User: The target is Enterocin A Immunity, from Lactococcus.

Target sequence: MFKSKKNDEKKVEILNSIDKLLHQDVELTIDEKEILLKYKERIQNSKNIEFELIHLRNALLPFVISSKLSEPTLNFYKKIRCAVNTNCCR

Starting nanobody, numbered sequentially: QVQLVESGGGLVQAGGSLRLSCAASGRTDNIQAYGWFRQAPGKERDIVAAISVATGGTYYADSVKGRFTISRDNAKNTVYLQMNSLKPEDTAVYYCNALVEDPRTGKLIHSWGQGTQVTVSS

Advisor: All the structures and binding effects described here come from a prediction model, and none is measured in a laboratory.

User: The first step is A33S, in the binder's CDR1. What happens?

Advisor: The model makes this variant far less likely to bind. Binder Ala33 only grazes target Leu61 and Ile65, and with serine there is no reliable placement of the nanobody. A hydroxyl may be awkward beside those hydrophobic side chains in this sequence, but such faint contacts do not explain so large a drop. The starting design remains the parent sequence.

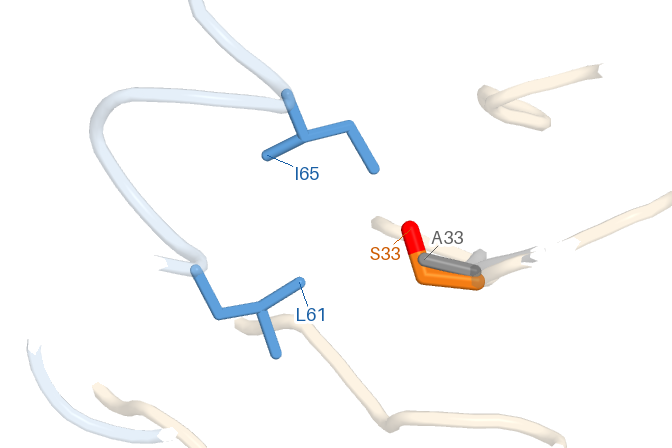
A33S is laid onto the earlier pose, with the old side chain gray, the new one orange, and target Leu61 and Ile65 blue. In every panel, a dashed line is a polar contact in that particular model; a bond that most other predictions lack is treated as absent in the text.

User: What about I51W, Y59L and N97I together?

Advisor: Binding is predicted to be far less likely, so all three are discarded. In CDR2, Tyr59 rests on target Pro62 and Ile51 brushes target Leu61, while Asn97 in CDR3 just reaches target Ile65. The variant has no dependable pose. Losing an aromatic ring against proline could matter, as could the bulk of tryptophan, but the effects cannot be separated.

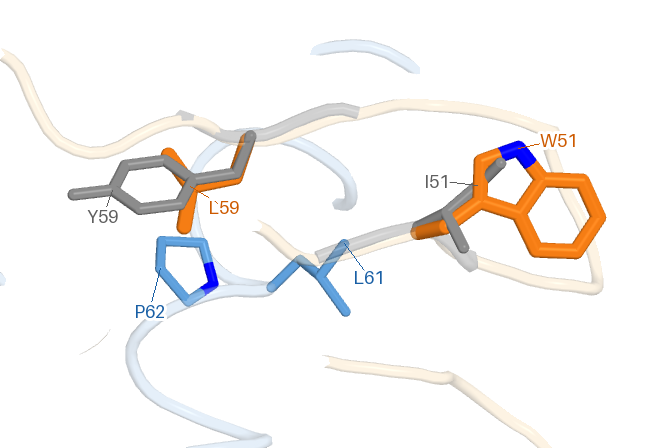
Y59L and I51W are overlaid on the earlier pose beside target Leu61 and Pro62.

User: How does G35T in CDR1 fare?

Advisor: It is far less likely to bind, by the model, and is dropped. Binder Gly35 lies at the edge of target Ile65, and the threonine variant cannot be placed with confidence. Glycine has no side chain, so there may be too little room here for a branched one.

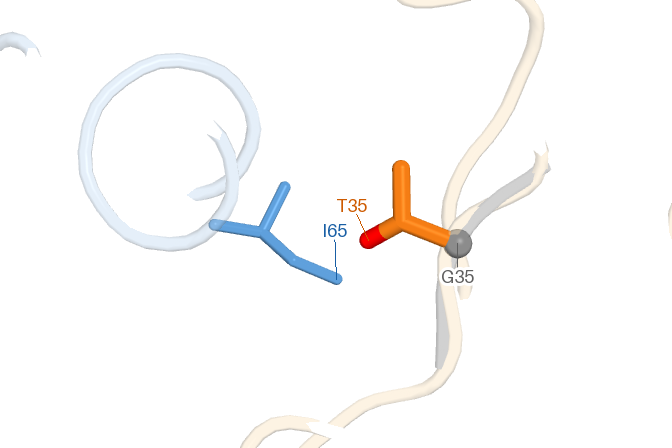
G35T is superimposed on the earlier pose near target Ile65.

User: And Y34F, next door?

Advisor: The predicted chance of binding is about the same. Either ring at binder position 34 makes only marginal contact with target Ile65, which suggests that the tyrosine hydroxyl adds little to the interface. The parent sequence keeps Tyr34.

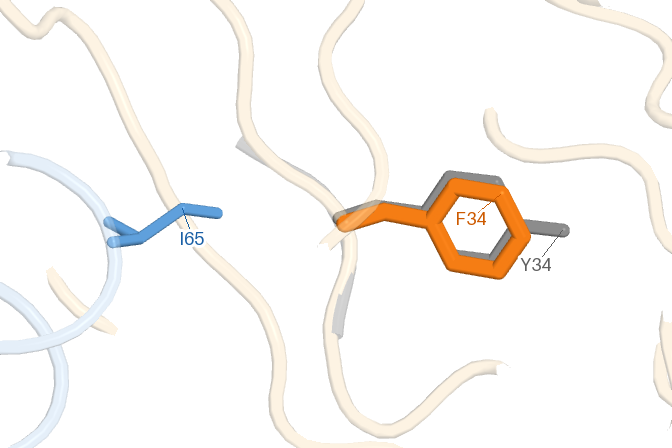
Y34F is shown with target Ile65.

User: What does G57D do in CDR2?

Advisor: It leaves the nanobody less likely to bind in the model, and is not kept. Binder Gly57 sits lightly against target Asn58 and Leu61. Aspartate hydrogen-bonds to that asparagine and packs against it, yet the design does not benefit. One possibility is that the new bond fails to repay the cost of stripping water from a charged group.

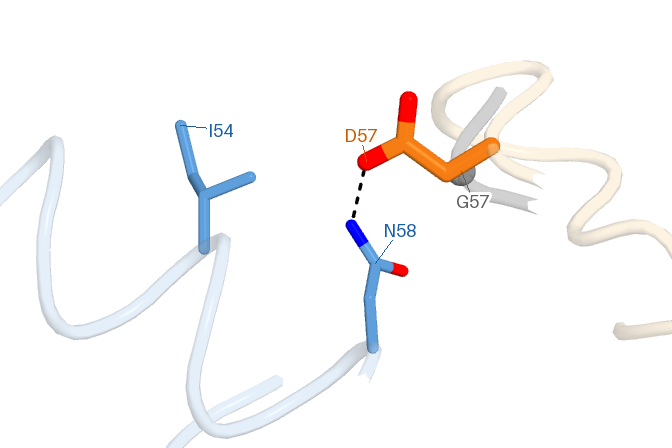
G57D appears beside target Ile54 and Asn58.

User: The next step is H110N, in CDR3.

Advisor: By the model, this one is more likely to bind. Binder His110 leans on target Ile65 and hydrogen-bonds to target Ser67. Asparagine retains the serine bond and forms one to the backbone of Ile65, while binder Asn97 now packs against that isoleucine. The compact amide seems better placed than the ring to meet these polar groups. H110N enters the parent sequence.

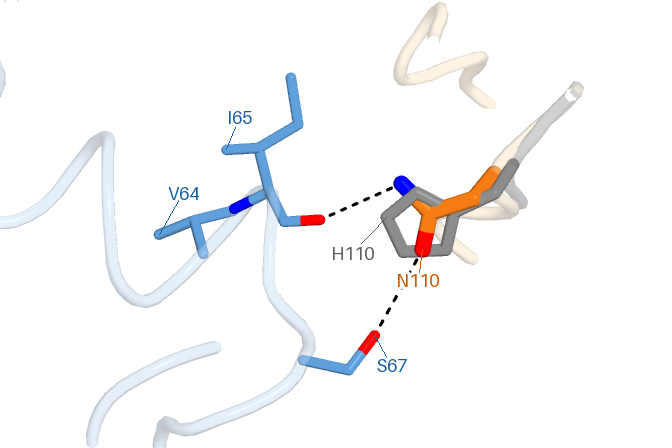
H110N is drawn with target Val64, Ile65 and Ser67.

User: What comes of Q32E in CDR1?

Advisor: The model finds binding about as likely as before. Binder Gln32 hydrogen-bonds to target Arg81, whereas glutamate lies against it and forms salt bridges with both it and target Arg57. The charges are complementary, so the contacts alone do not explain the lack of gain. The parent sequence is unchanged.

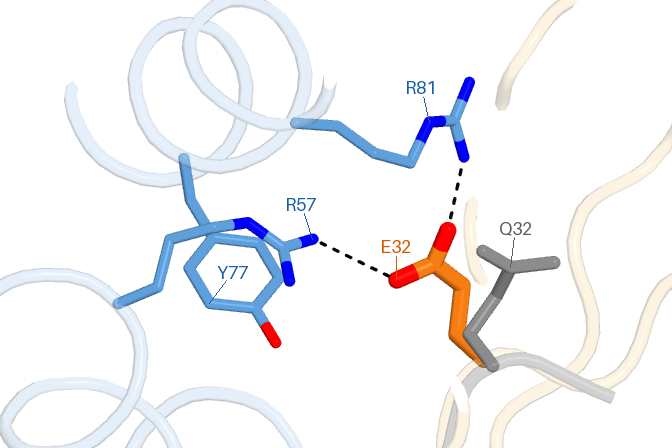
Q32E is shown among target Arg57, Tyr77 and Arg81.

User: And S52Y, in CDR2?

Advisor: Predicted binding becomes far less likely, and the edit is set aside. Binder Ser52 skims target Asn58 and Leu61, and with tyrosine the model settles on no trustworthy arrangement. A large ring probably does not fit where the small serine sits.

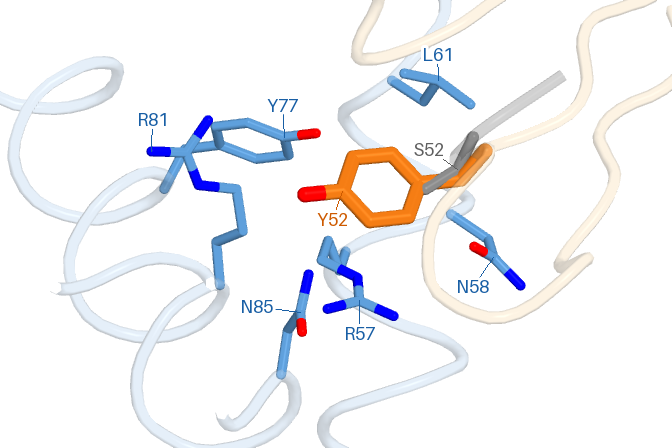
S52Y is pictured with target Arg57, Asn58, Leu61, Tyr77, Arg81 and Asn85.

User: Back at binder position 32, what does Q32D give?

Advisor: It gives a nanobody that the model rates more likely to bind. In place of glutamine's hydrogen bond to target Arg81, aspartate makes salt bridges with target Arg57 and Arg81 and a hydrogen bond to target Tyr77. Binder Leu108 also comes to rest on that tyrosine. Since glutamate carries the same charge without a gain, the shorter reach of aspartate appears to matter. Q32D is carried forward.

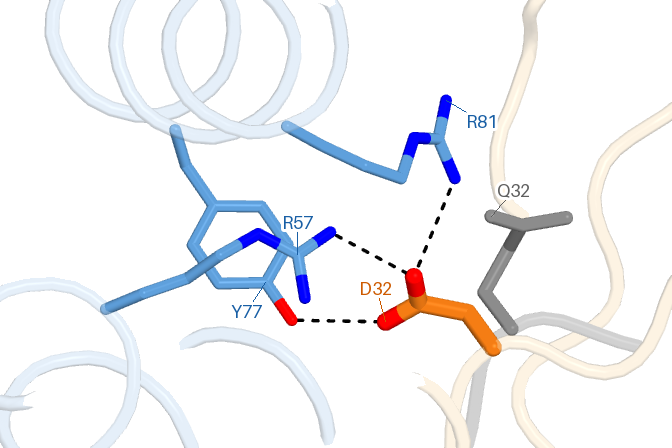
Q32D is shown among target Arg57, Tyr77 and Arg81.

User: Suppose G57I in CDR2 is combined with N97Y and E101H in CDR3.

Advisor: That combination is far less likely to bind, according to the model, and the pose changes. Binder position 57 moves from the fringe of target Asn58 and Leu61 onto target Ala59 and Phe63. Binder Tyr97 still meets target Ile65, but His101 has no stable partner, whereas Glu101 forms a salt bridge with target Arg81. Losing that pairing may contribute, though no edit is isolated. None is retained.

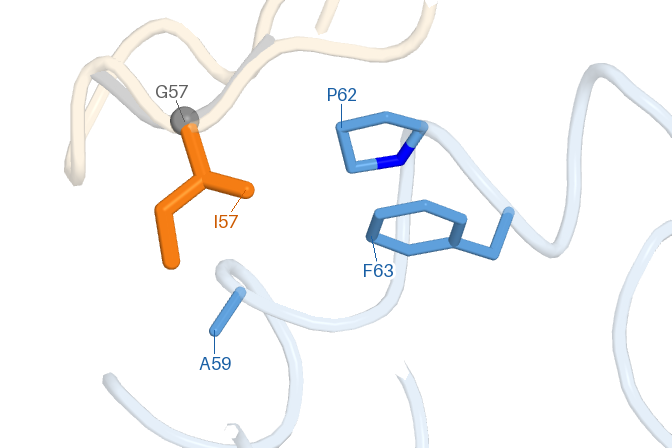
G57I is shown with target Ala59, Pro62 and Phe63, with the old binder laid onto the new pose.

User: How about S52N?

Advisor: Binding is less likely in the prediction, so serine stays. Binder Ser52 has only glancing contact with target Arg57, Asn58 and Leu61, while asparagine hydrogen-bonds to the arginine. That bond does not explain the decline. Taken with the tyrosine result, it suggests a tight spot where added size is costly.

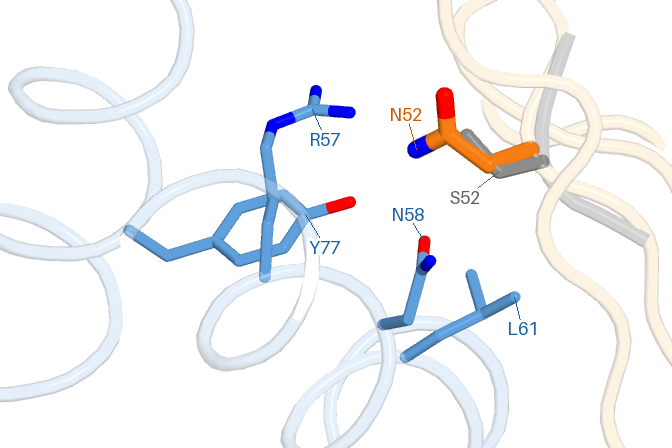
S52N appears with target Arg57, Asn58, Leu61 and Tyr77.

User: What follows from Y59F in CDR2 with L99Y and L108K in CDR3?

Advisor: The model judges the variant less likely to bind, and the parent sequence stands. Binder position 59 still covers target Pro62, and position 99 still covers target Val64 and Ile65. Binder Lys108, however, lies on target Leu74, leaving the leucine's partners, Tyr77 and Lys78. Binder Ser52 gains packing with target Leu61, but binder Asn97 loses its packing with target Ile65, and binder Glu101 its salt bridge with target Arg81. A positive charge may be unwelcome near this basic patch, although the other edits could share the blame.

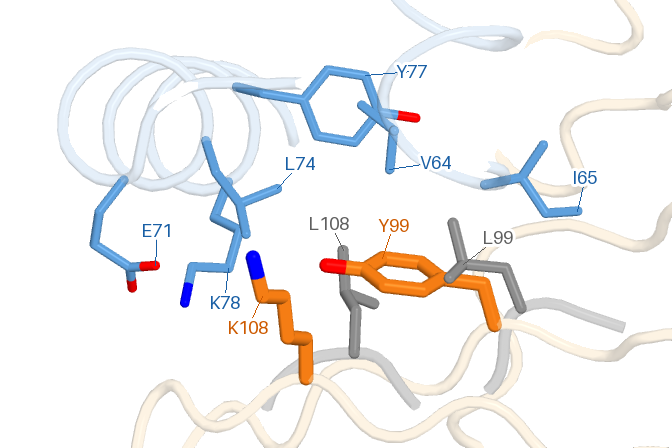
L108K and L99Y are drawn with target Val64, Ile65, Glu71, Leu74, Tyr77 and Lys78.

User: The next step combines D32Q in CDR1 with E101Q and G106K in CDR3.

Advisor: Together they lower the predicted likelihood of binding, and are not adopted. Binder Asp32 and Glu101 give up their salt bridges, and Asp32 its bond to target Tyr77, leaving each glutamine hydrogen-bonded to target Arg81. Binder Lys106 preserves glycine's backbone hydrogen bond to target Lys78 and adds a bond to the backbone of target Cys88. Weaker charge complementarity is a plausible cause, since every edit makes the binder more positive opposite a basic surface.

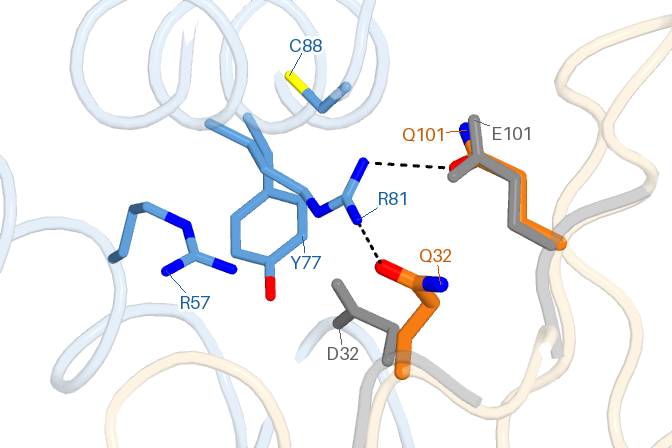
D32Q and E101Q are shown with target Arg57, Tyr77, Arg81 and Cys88.

User: What is the effect of T55D in CDR2?

Advisor: The nanobody comes out less likely to bind in the model, so Thr55 remains. Both threonine and aspartate sit against target Ile54 and hydrogen-bond to target Asn58, so the contacts offer no clear explanation. Perhaps a charge beside isoleucine is costly when it has no positive partner.

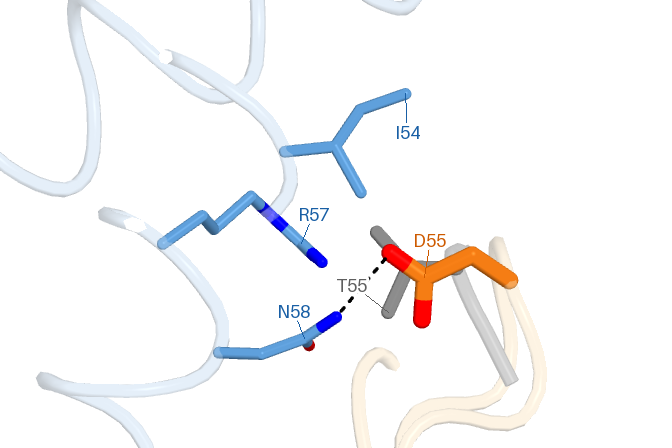
T55D is seen beside target Ile54, Arg57 and Asn58.

User: And A33S, T55D and G57Y in a single step?

Advisor: With these, the model says binding is more likely. Binder Tyr57 packs against target Asn58 and Leu61, which glycine hardly reaches. Binder Asp55 trades threonine's contacts with target Ile54 and Asn58 for a salt bridge to target Arg57, which no longer pairs with binder Asp32. Binder Ser33, like alanine, only grazes target Leu61 and Ile65, and binder Leu108 gains contact with target Leu74.

A33S and T55D each do harm alone in earlier parent sequences, so their effects seem to depend on context. The tyrosine may seat CDR2 so that Asp55 finds a partner, but this step cannot assign credit. All three edits join the parent sequence.

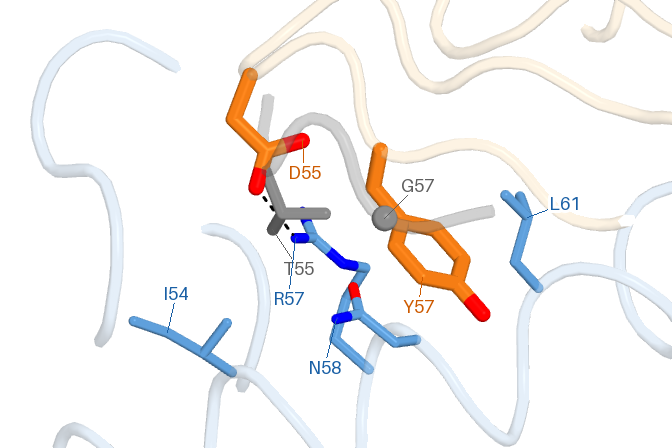
T55D and G57Y are displayed with target Ile54, Arg57, Asn58 and Leu61.

User: How does N97V in CDR3 compare?

Advisor: The computed likelihood of binding is essentially unchanged. Valine lies against target Ile65 as asparagine does, while binder Leu99 loses its hold on that residue. Any benefit from the more hydrophobic side chain may be offset by that loss. The parent sequence retains Asn97.

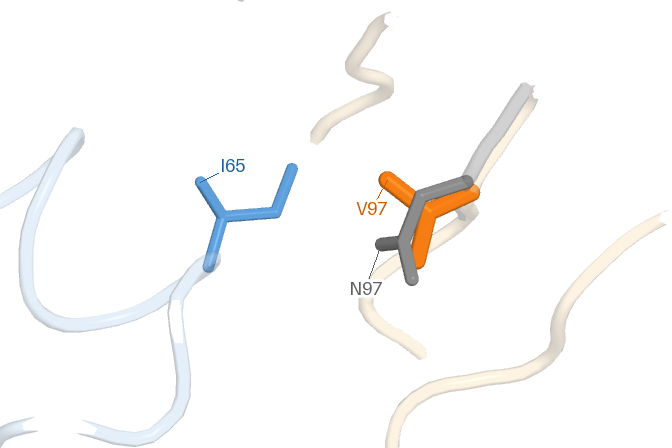
N97V is shown next to target Ile65.

User: What about Y34W, Y57R and L108W, one in each CDR?

Advisor: This variant is far less likely to bind, by the model, and is discarded. Binder Trp34, like tyrosine, scarcely meets target Ile65. Binder Arg57 rests on target Ile54 instead of the tyrosine's partners, Asn58 and Leu61. Binder Trp108 keeps target Leu74, Tyr77 and Lys78 and extends to Val64 and Arg81, but binder Asp32 loses both its bond and its packing with Tyr77. The larger ring may crowd Asp32, and removing binder Tyr57 may also hurt, but neither effect is isolated.

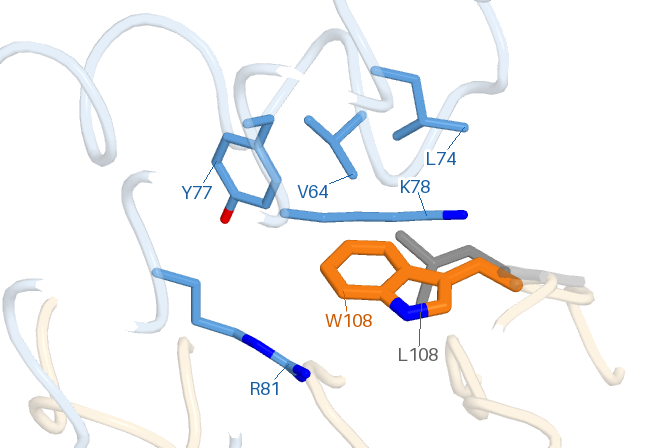
L108W is drawn among target Val64, Leu74, Tyr77, Lys78 and Arg81.

User: What does D32Q do on its own?

Advisor: It makes predicted binding less likely, so aspartate stays. Binder Asp32 hydrogen-bonds to and packs against target Tyr77, and forms a salt bridge with target Arg81. Glutamine merely brushes the arginine, and binder Ala50 also loses its packing with target Leu61. This single reversal supports a contribution from the short acidic side chain itself.

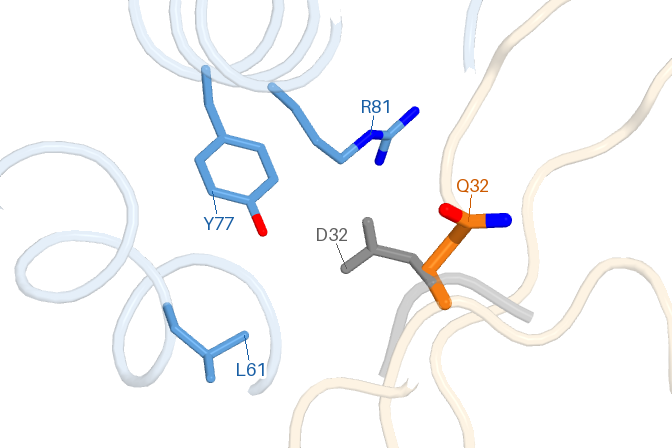
D32Q appears with target Leu61, Tyr77 and Arg81.

User: And Y57N in CDR2?

Advisor: The model rates it far less likely to bind, and the parent sequence keeps Tyr57. Asparagine touches and hydrogen-bonds to target Asn58 but lacks the ring's contact with target Leu61. Binder Ala50 gains packing with target Ile65, while binder Asp32 and Leu108 lose theirs with target Tyr77. As with aspartate earlier, a bond to Asn58 brings no net benefit, which suggests that covering Leu61 matters more.

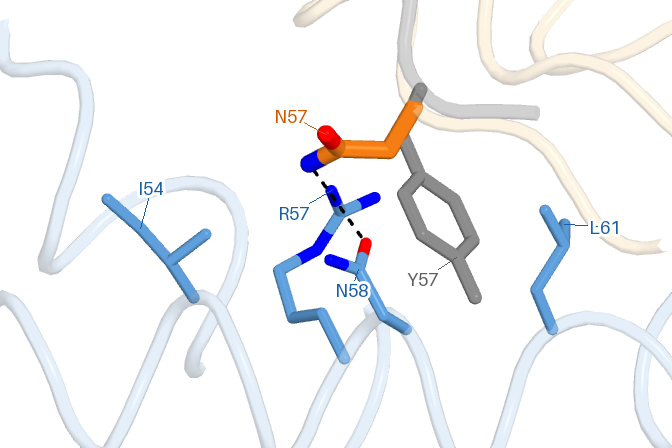
Y57N is shown beside target Ile54, Arg57, Asn58 and Leu61.

User: Which design is the best overall?

Advisor: It is the one carrying Q32D, A33S, T55D, G57Y and H110N. The model finds it far more likely to bind than the starting nanobody and is confident of its interface.

Final sequence: QVQLVESGGGLVQAGGSLRLSCAASGRTDNIDSYGWFRQAPGKERDIVAAISVADGYTYYADSVKGRFTISRDNAKNTVYLQMNSLKPEDTAVYYCNALVEDPRTGKLINSWGQGTQVTVSS

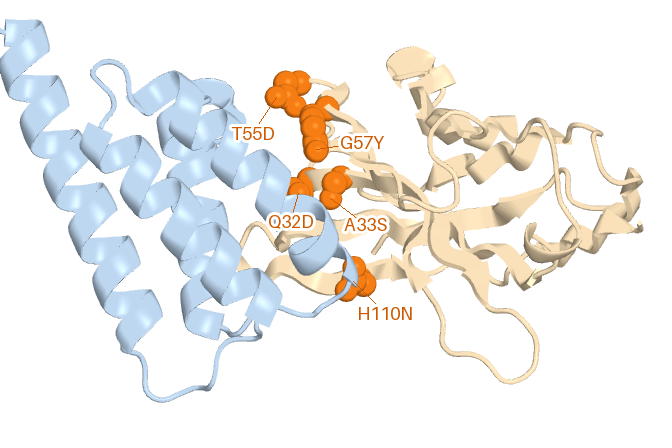
The whole final complex is shown with the target pale blue, the binder pale orange, and the side chains that differ from the start as orange spheres.

User: What does this target want from a binder?

Advisor: The predictions favor acidic side chains facing the target's arginines: binder Asp32 and Glu101 at target Arg81, and binder Asp55 at target Arg57. Placement matters as well as charge. Aspartate does better than glutamate at position 32, and Asp55 is favored only in the company of Ser33 and Tyr57.

They also favor covering the target's hydrophobic stretch from Leu61 to Ile65. Binder Tyr57 and Ala50 lie on Leu61, binder Tyr59 and framework Ile47 on Pro62, and binder Leu99, Asn97 and framework Phe37 on Ile65. Nearby, a small amide at binder position 110 bonds to target Ser67 and the Ile65 backbone, while binder Leu108 spans target Leu74, Tyr77 and Lys78.

The model disfavors larger side chains at binder positions 35 and 52, and short polar ones at 57. Less certainly, because those edits come in groups, it disfavors making the binder more positive opposite the target's basic residues. An added hydrogen bond alone is no assurance that predicted binding improves.